The target is the chemotaxis phosphatase CheX-like domain-containing protein from an Acidobacteriota bacterium.

Target sequence: MSQTTLAPGLFSEAAQQAARAVFSMMAGMDVDPLEAFEDESPRPFDGVVGLVTFNGAWIGSGMICCREPLACEISSRMLDHSRPAVDAEVLDGMGEIANMVLGNWKEIVETHTGPMTLSIPTVLWAKNFCARLGIRAPWTIQPFMIGDERLEVRVCMKKV

Starting binder sequence: MEIKISQLSLSEDETITIYNADNKIIVEVYVKDGKVKVKKDGIEIEMPVDEDEGIFIFDEEDFQ

Predicted complex (target, then binder):
């Protein structure tokens, strides 16, 4: 048997690596990881969610969640052009961030899980909401601070 | 409550469930017959589009 049981913390450590690389490269922003945790019912979030699905050796979903001010700041940095409020371009920027972070996350974890594919993102904007798509399993949540704002990488995965 | 969706990527058997802190479903969003649908309290409509921005938008006032 060439498969090994996944090490505890693989998903959160991969999220730290992916987020650090992508935010530095695409937005010139440093991210400070907070303590990761699991949650069956993550708390509602005011703001923007970029949501993807994974299919293959493991299945599930991933999301990037942050409040409106940070979504605007990320988009402003990526475009080198001030975006003072959430609009279609801010939402598109969050989709690009979700694709890159969760895509890099996938590449890191694939060396342990086996191959997977990533959907293009769905981007949601609302207040005091939770979203789910696909399977129902506990979420691994890796929070970060970017300046004074919080961002979360969340993954919900199940071995096929 | 206003929900905006940019870039929607769902297969025909997938549903985005949007819910509140009490785990009460606010809306479900899915694709049916090639159209994006939103369902609230058993009522299904084609999800409205903001034609100027080209994004899907749902507001509870759409069911008044």
């Amino acid at each position: 048997m060439s498969q090994t049981t996944l090490a505890p913390g693989l998903f959160s450590e991969a999220a730290q690596q992916a987020a650090r690389a992508v935010f530095s490269m695409m937005a010139g922003m440093d991210v400070d990881p907070l303590e990761a945790f699991e949650d069956e019912s993550p708390r509602p979030f005011d703001g923007v969610v970029g949501l993807v699905t994974f299919n293959g050796a493991w299945i599930g979903s991933g999301m990037i969640c942050c409040r409106e001010p940070l979504a605007c700041e990320i988009s402003s940095r990526m475009l080198d052009h001030s975006r003072p409020a959430v609009d279609a371009e801010v939402l598109d920027g969050m989709g690009e961030i979700a694709n890159m972070v969760l895509g890099n996350w996938k590449e890191i974890v694939e060396t342990h899980t086996g191959p997977m594919t990533l959907s293009i993102p769905t981007v949601l904007w609302a207040k005091n909401f939770c979203a789910r798509l696909g399977i129902r399993a506990p979420w691994t949540i890796q929070p970060f601070m970017i300046g004074d704002e919080r961002l979360e990488v969340r993954v919900c995965m199940k071995k096929v | 409550m206003e929900i905006k969706i940019s870039q929607l990527s769902l297969s025909e058997d997938e549903t985005i469930t949007i819910y509140n802190a009490d785990n009460k479903i606010i809306v479900e969003v899915y694709v049916k017959d090639g159209k994006v649908k939103v369902k609230k309290d058993g009522i299904e409509i084609e999800m409205p589009v903001d034609e100027d921005e080209g994004i899907f938008i749902f507001d509870e006032e759409d069911f008044q």

Every structure and binding verdict here comes from computation, with nothing measured.

## Mutant 1

We begin with S6K and I16L. The binder's S6 hydrogen-bonds to target D92, and its I16 rests against target L51, T122 and L133. Modelling suggests better binding, so this becomes our working design. K6 forms a salt bridge with D92, while L16 lies against L124 and L133. The charge pairing plausibly helps, though either replacement could be responsible.

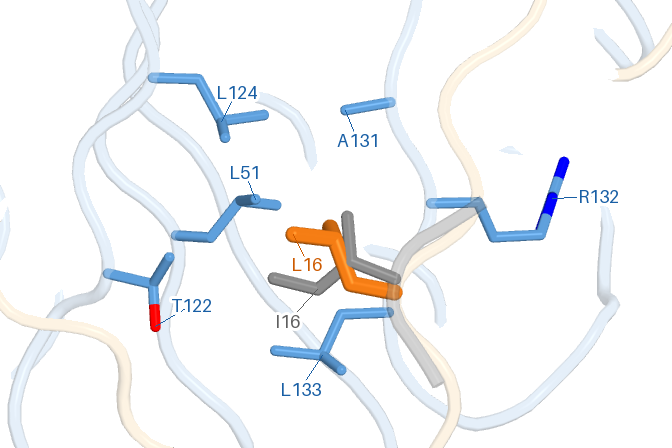
I16L near target L51, T122, L124 and L133, with the old side chain gray, the new one orange and target residues blue. Dashes in these pictures mark polar contacts in a single prediction; the discussion ignores those that don't recur across predictions.

## Mutant 2

Next come T17V and E53T. Binder T17 shares a backbone hydrogen bond with target R132, and binder E53 grazes target A88. Predicted binding moves upward, and we keep both. V17 adds side-chain contact with R132, while binder T53 makes no lasting contact. The benefit could be nonpolar packing, removal of a charge, or both.

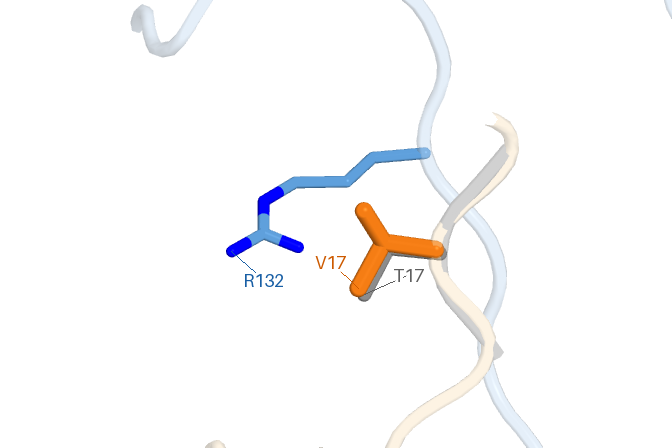
T17V beside target R132.

## Mutant 3

Now we try I3V, V17T and Y19R. Binder I3 touches target A126, V17 touches R132, and Y19 lies across C130, A131 and R132. The computed verdict is unfavorable. V3 still reaches A126, but neither T17 nor R19 packs against R132. Losing that cover may outweigh R19's new hydrogen bond to the target's P42 backbone.

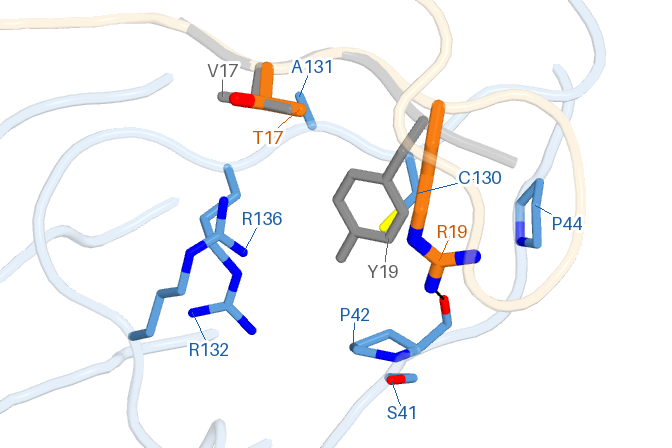
Y19R and V17T near target P42, C130, A131 and R132.

## Mutant 4

Here I3V accompanies Y19I, altering the binder's contacts with target A126 and C130 through R132. The predicted call is a loss. V3 retains its contact, but I19 keeps only the backbone bond to C130. Being hydrophobic seems insufficient here without the ring's reach.

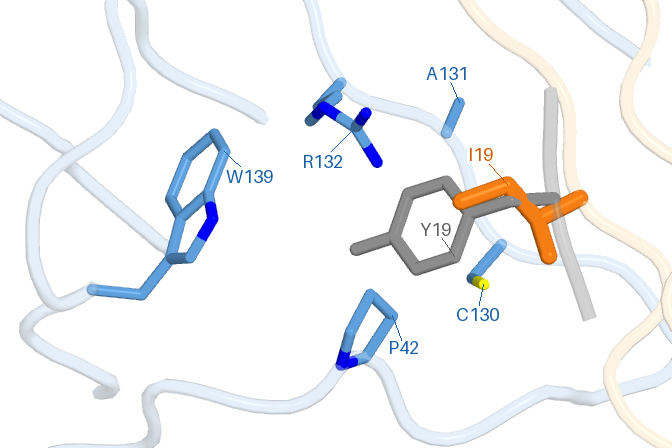
Y19I near target C130, A131 and R132.

## Mutant 5

This mutant combines V17T, Y19R and D22E. Binder V17 and Y19 both lean on target R132, while D22 has no regular partner. It is expected to bind far less tightly than the working design. Both side-chain contacts with R132 vanish, and E22 stays unengaged. R19 sits near target R136, where repulsion may add to the cost.

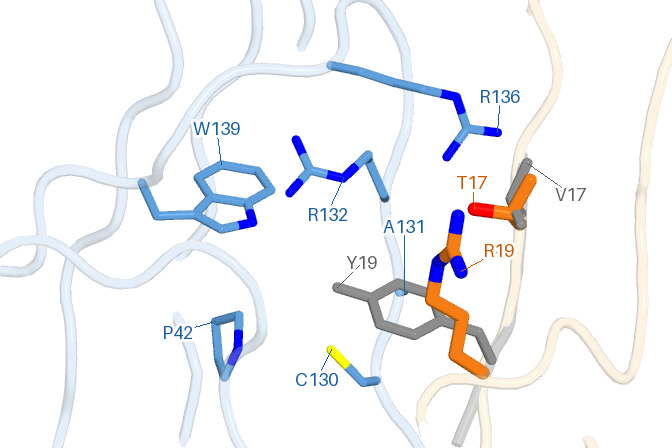
Y19R and V17T near target C130, R132 and R136.

## Mutant 6

We pair T15I with Y19R. Binder T15 only brushes target R132 through G134, while Y19 covers C130 through R132. Modelling suggests poorer binding. I15 remains peripheral, and R19 hydrogen-bonds to target S41 but gives up A131 and R132, again implicating the missing ring.

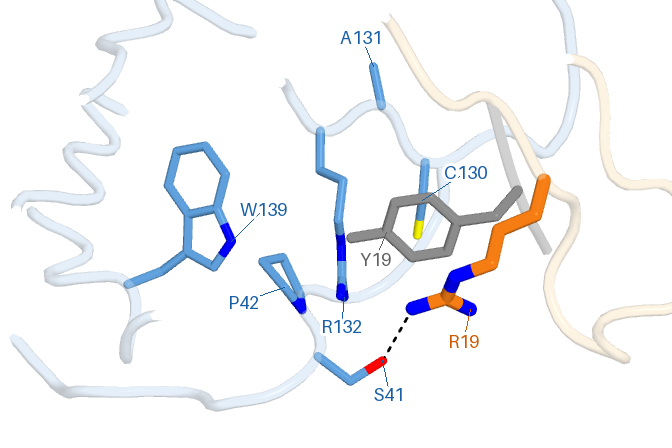
Y19R near target S41, C130, A131 and R132.

## Mutant 7

The replacements are M1W and L10Q, where the binder touches target F129 and L133 respectively. Predicted binding moves downward. W1 finds no stable contact, while Q10 still meets L133. The lost F129 contact may matter, as may putting a polar amide against leucine.

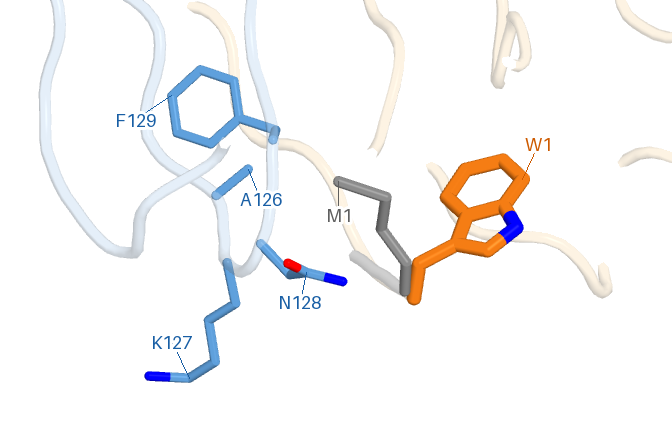
M1W near target A126 through F129.

## Mutant 8

Now take E2Q and I5K. Binder E2 skims target W125 through K127, and I5 nestles against L124. The computed verdict is strongly unfavorable, and the model cannot place this binder with confidence. A charge against L124 could disrupt the strand pairing, but we have no reliable contacts to check.

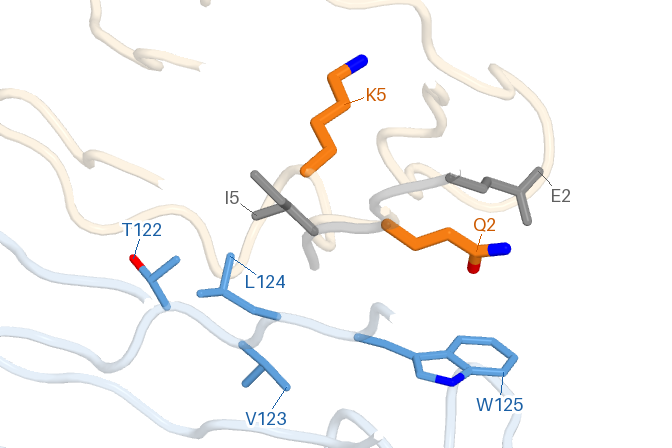
E2Q and I5K laid onto the earlier design's pose, near target T122 through W125.

## Mutant 9

We turn to K4H, I26E and F56Y. Binder K4 lies against target W125 and pairs with its backbone, while I26 and F56 make no consistent target contact. The predicted call is a gain, and all three enter the working design. H4 preserves both W125 interactions, Y56 stays unengaged, and E26 forms a salt bridge with target R132. Binder N20 also gains hydrogen bonds to target N128. The salt bridge is an appealing explanation, but it is never tested alone.

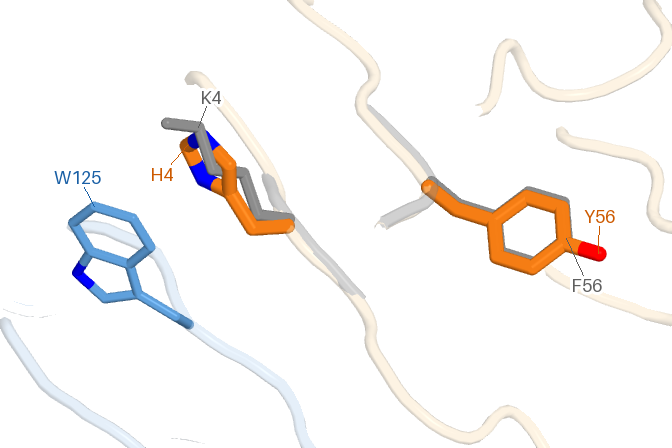
K4H and F56Y, with target W125.

## Mutant 10

Next are L16Q and Y19E. Binder L16 contacts target L133, and Y19 spans C130 through R132. This mutant is expected to bind far less tightly. Q16 hydrogen-bonds to the R132 backbone and E19 forms a salt bridge with R132, but both lose their packing. Polar bonds apparently cannot substitute for that close fit.

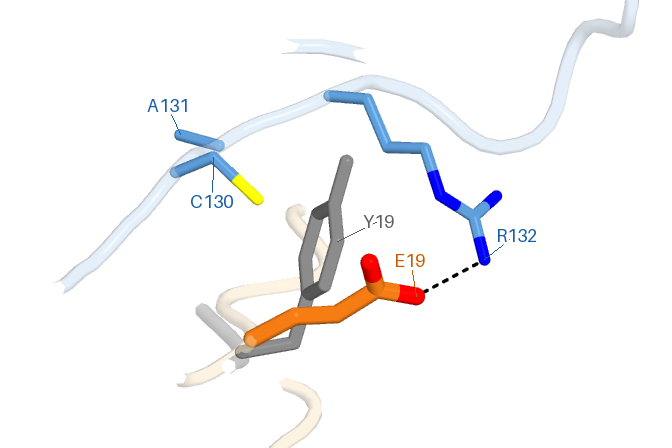
Y19E near target C130, A131 and R132.

## Mutant 11

Here we make Q7N and T53E. Binder Q7 touches target I120 and hydrogen-bonds to the P121 backbone, while binder T53 grazes A88. Modelling suggests much poorer binding. The shorter N7 loses both interactions, E53 remains marginal, and binder I55 leaves target L91. The restored negative charge may be unwelcome near the helix carrying target D92.

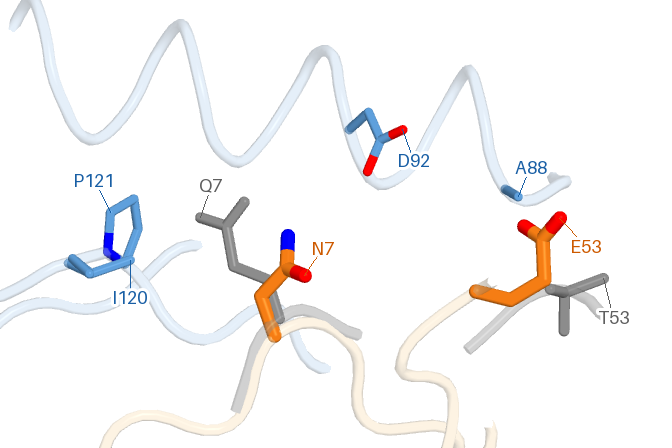
Q7N and T53E near target A88, D92, I120 and P121.

## Mutant 12

Consider K6H with N20T. Binder K6 touches target A88 and L91 and bridges to D92, while N20 touches P44 and hydrogen-bonds to N128. Predicted binding moves downward. H6 loses A88 and offers D92 a hydrogen bond in place of the salt bridge, and T20 scarcely reaches N128. Either weakened anchor could explain it.

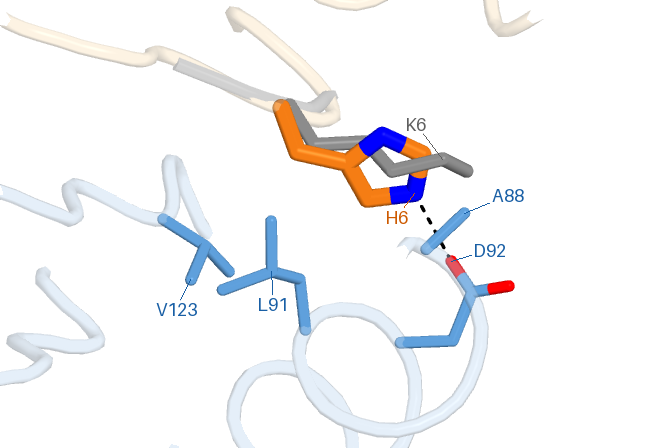
K6H near target A88, L91, D92 and V123.

## Mutant 13

Now V17T and Y19R come on their own, replacing two binder side chains that rest on target R132. The computed verdict is unfavorable. Both positions keep only their backbone bonds, suggesting that strand pairing needs side-chain support.

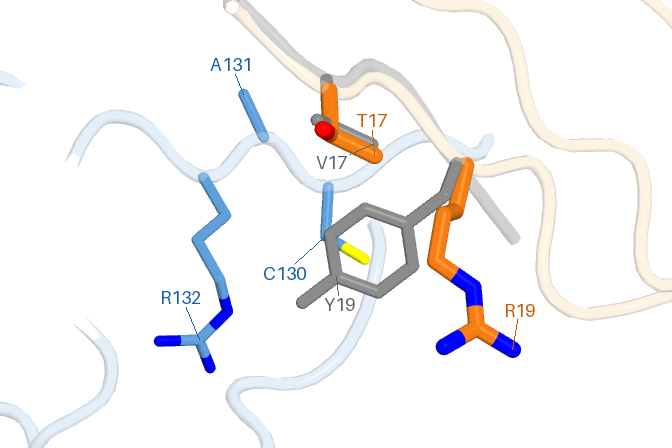
Y19R and V17T near target C130, A131 and R132.

## Mutant 14

This mutant carries K6W, E14N and N20E. Binder K6 pairs with target D92, E14 hydrogen-bonds to target T53 and touches L133, and N20 bonds to N128. The predicted call is a large loss. W6 touches L91 and hydrogen-bonds to D92 but cannot form a salt bridge, and N14 and E20 make only glancing contact. The cost is probably shared.

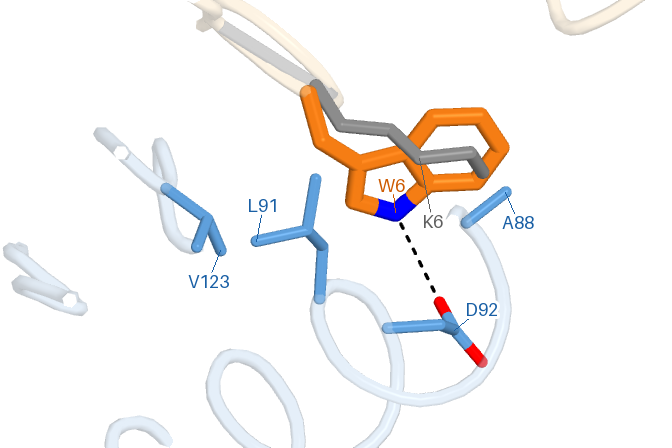
K6W near target A88, L91, D92 and V123.

## Mutant 15

We combine Q7N and T15I. Binder Q7 engages target I120 and P121, while T15 skirts R132 through G134. This mutant is expected to bind about as tightly as the working design, which we retain. N7 loses the glutamine's contacts and I15 adds nothing firm. Those contacts seem dispensable, shifting suspicion in mutant 11 toward T53E.

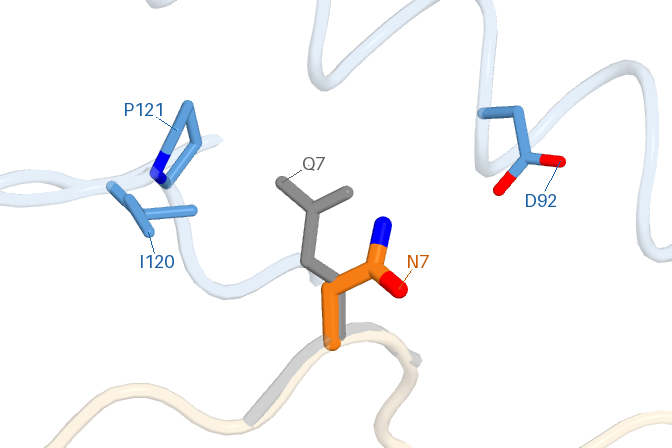
Q7N near target D92, I120 and P121.

## Mutant 16

Here Q7N joins V17T, where the binder meets target I120, P121 and R132. Modelling suggests essentially unchanged binding, so neither is adopted. N7 makes a backbone hydrogen bond with target T122, and T17 still lies against R132. Threonine resembles valine in shape, which may suffice here.

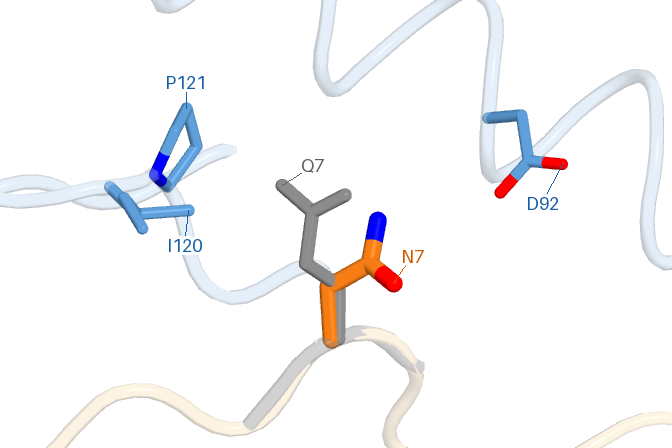
Q7N near target D92, I120 and P121.

## Mutant 17

Now we test V17T with D22E. Binder V17 rests on target R132, and D22 has no regular partner. Predicted binding moves neither up nor down, and the working design stands. T17 holds its R132 contacts and E22 stays unengaged. This points to Y19R as the likelier liability in mutants 3, 5 and 13.

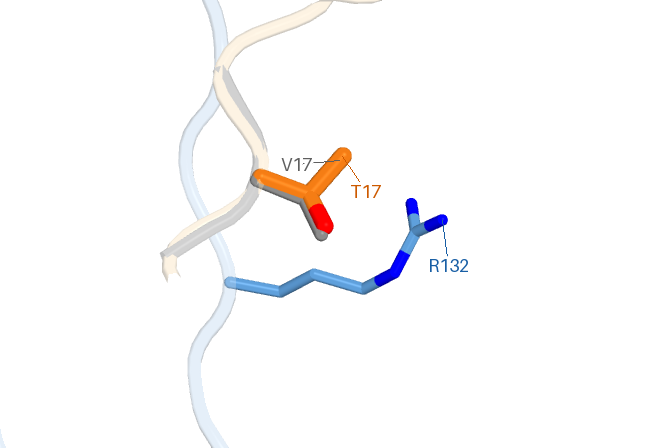
V17T beside target R132.

## What the target wants

The best design is mutant 9, carrying K4H, S6K, I16L, T17V, I26E, E53T and F56Y. It has a confidently modelled interface and is predicted to bind far better than the start.

Final sequence: MEIHIKQLSLSEDETLVIYNADNKIEVEVYVKDGKVKVKKDGIEIEMPVDEDTGIYIFDEEDFQ

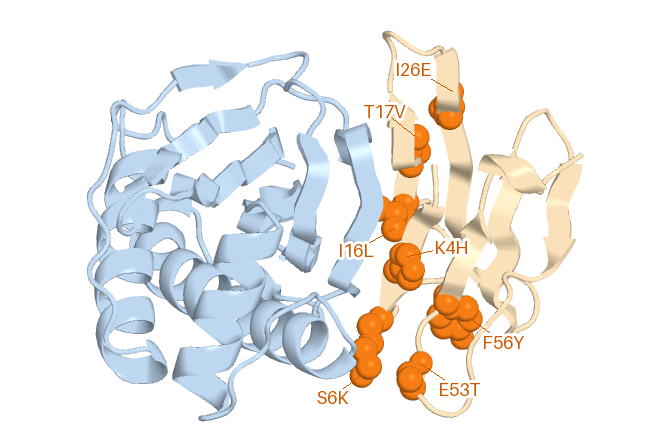
The final complex, with the target pale blue, the binder pale orange and side chains that differ from the start as orange spheres.

The predictions favor two binder strands pairing with the target's backbone, at V123 and W125 on one side and C130 and R132 on the other. Nonpolar side chains accompany them: binder M1 and I18 on target F129, I5 and I18 on L124, and L10 and L16 on L133. The most consistent preference is for tyrosine at binder position 19, since every mutant with arginine, isoleucine or glutamate there fares worse.

Around this core, the predictions favor binder K6 facing target D92, E26 facing R132, and N20 bonding to N128, with H4 resting on W125. These replacements and residues are tested only in groups, so their individual value is inferred. Binder positions 7, 15, 17 and 22 appear to tolerate the modest changes tried. The patterns to avoid are polar or charged side chains at binder positions 5, 10 and 16, tryptophan at 1, glutamate at 53, and giving up broad packing for a single polar bond.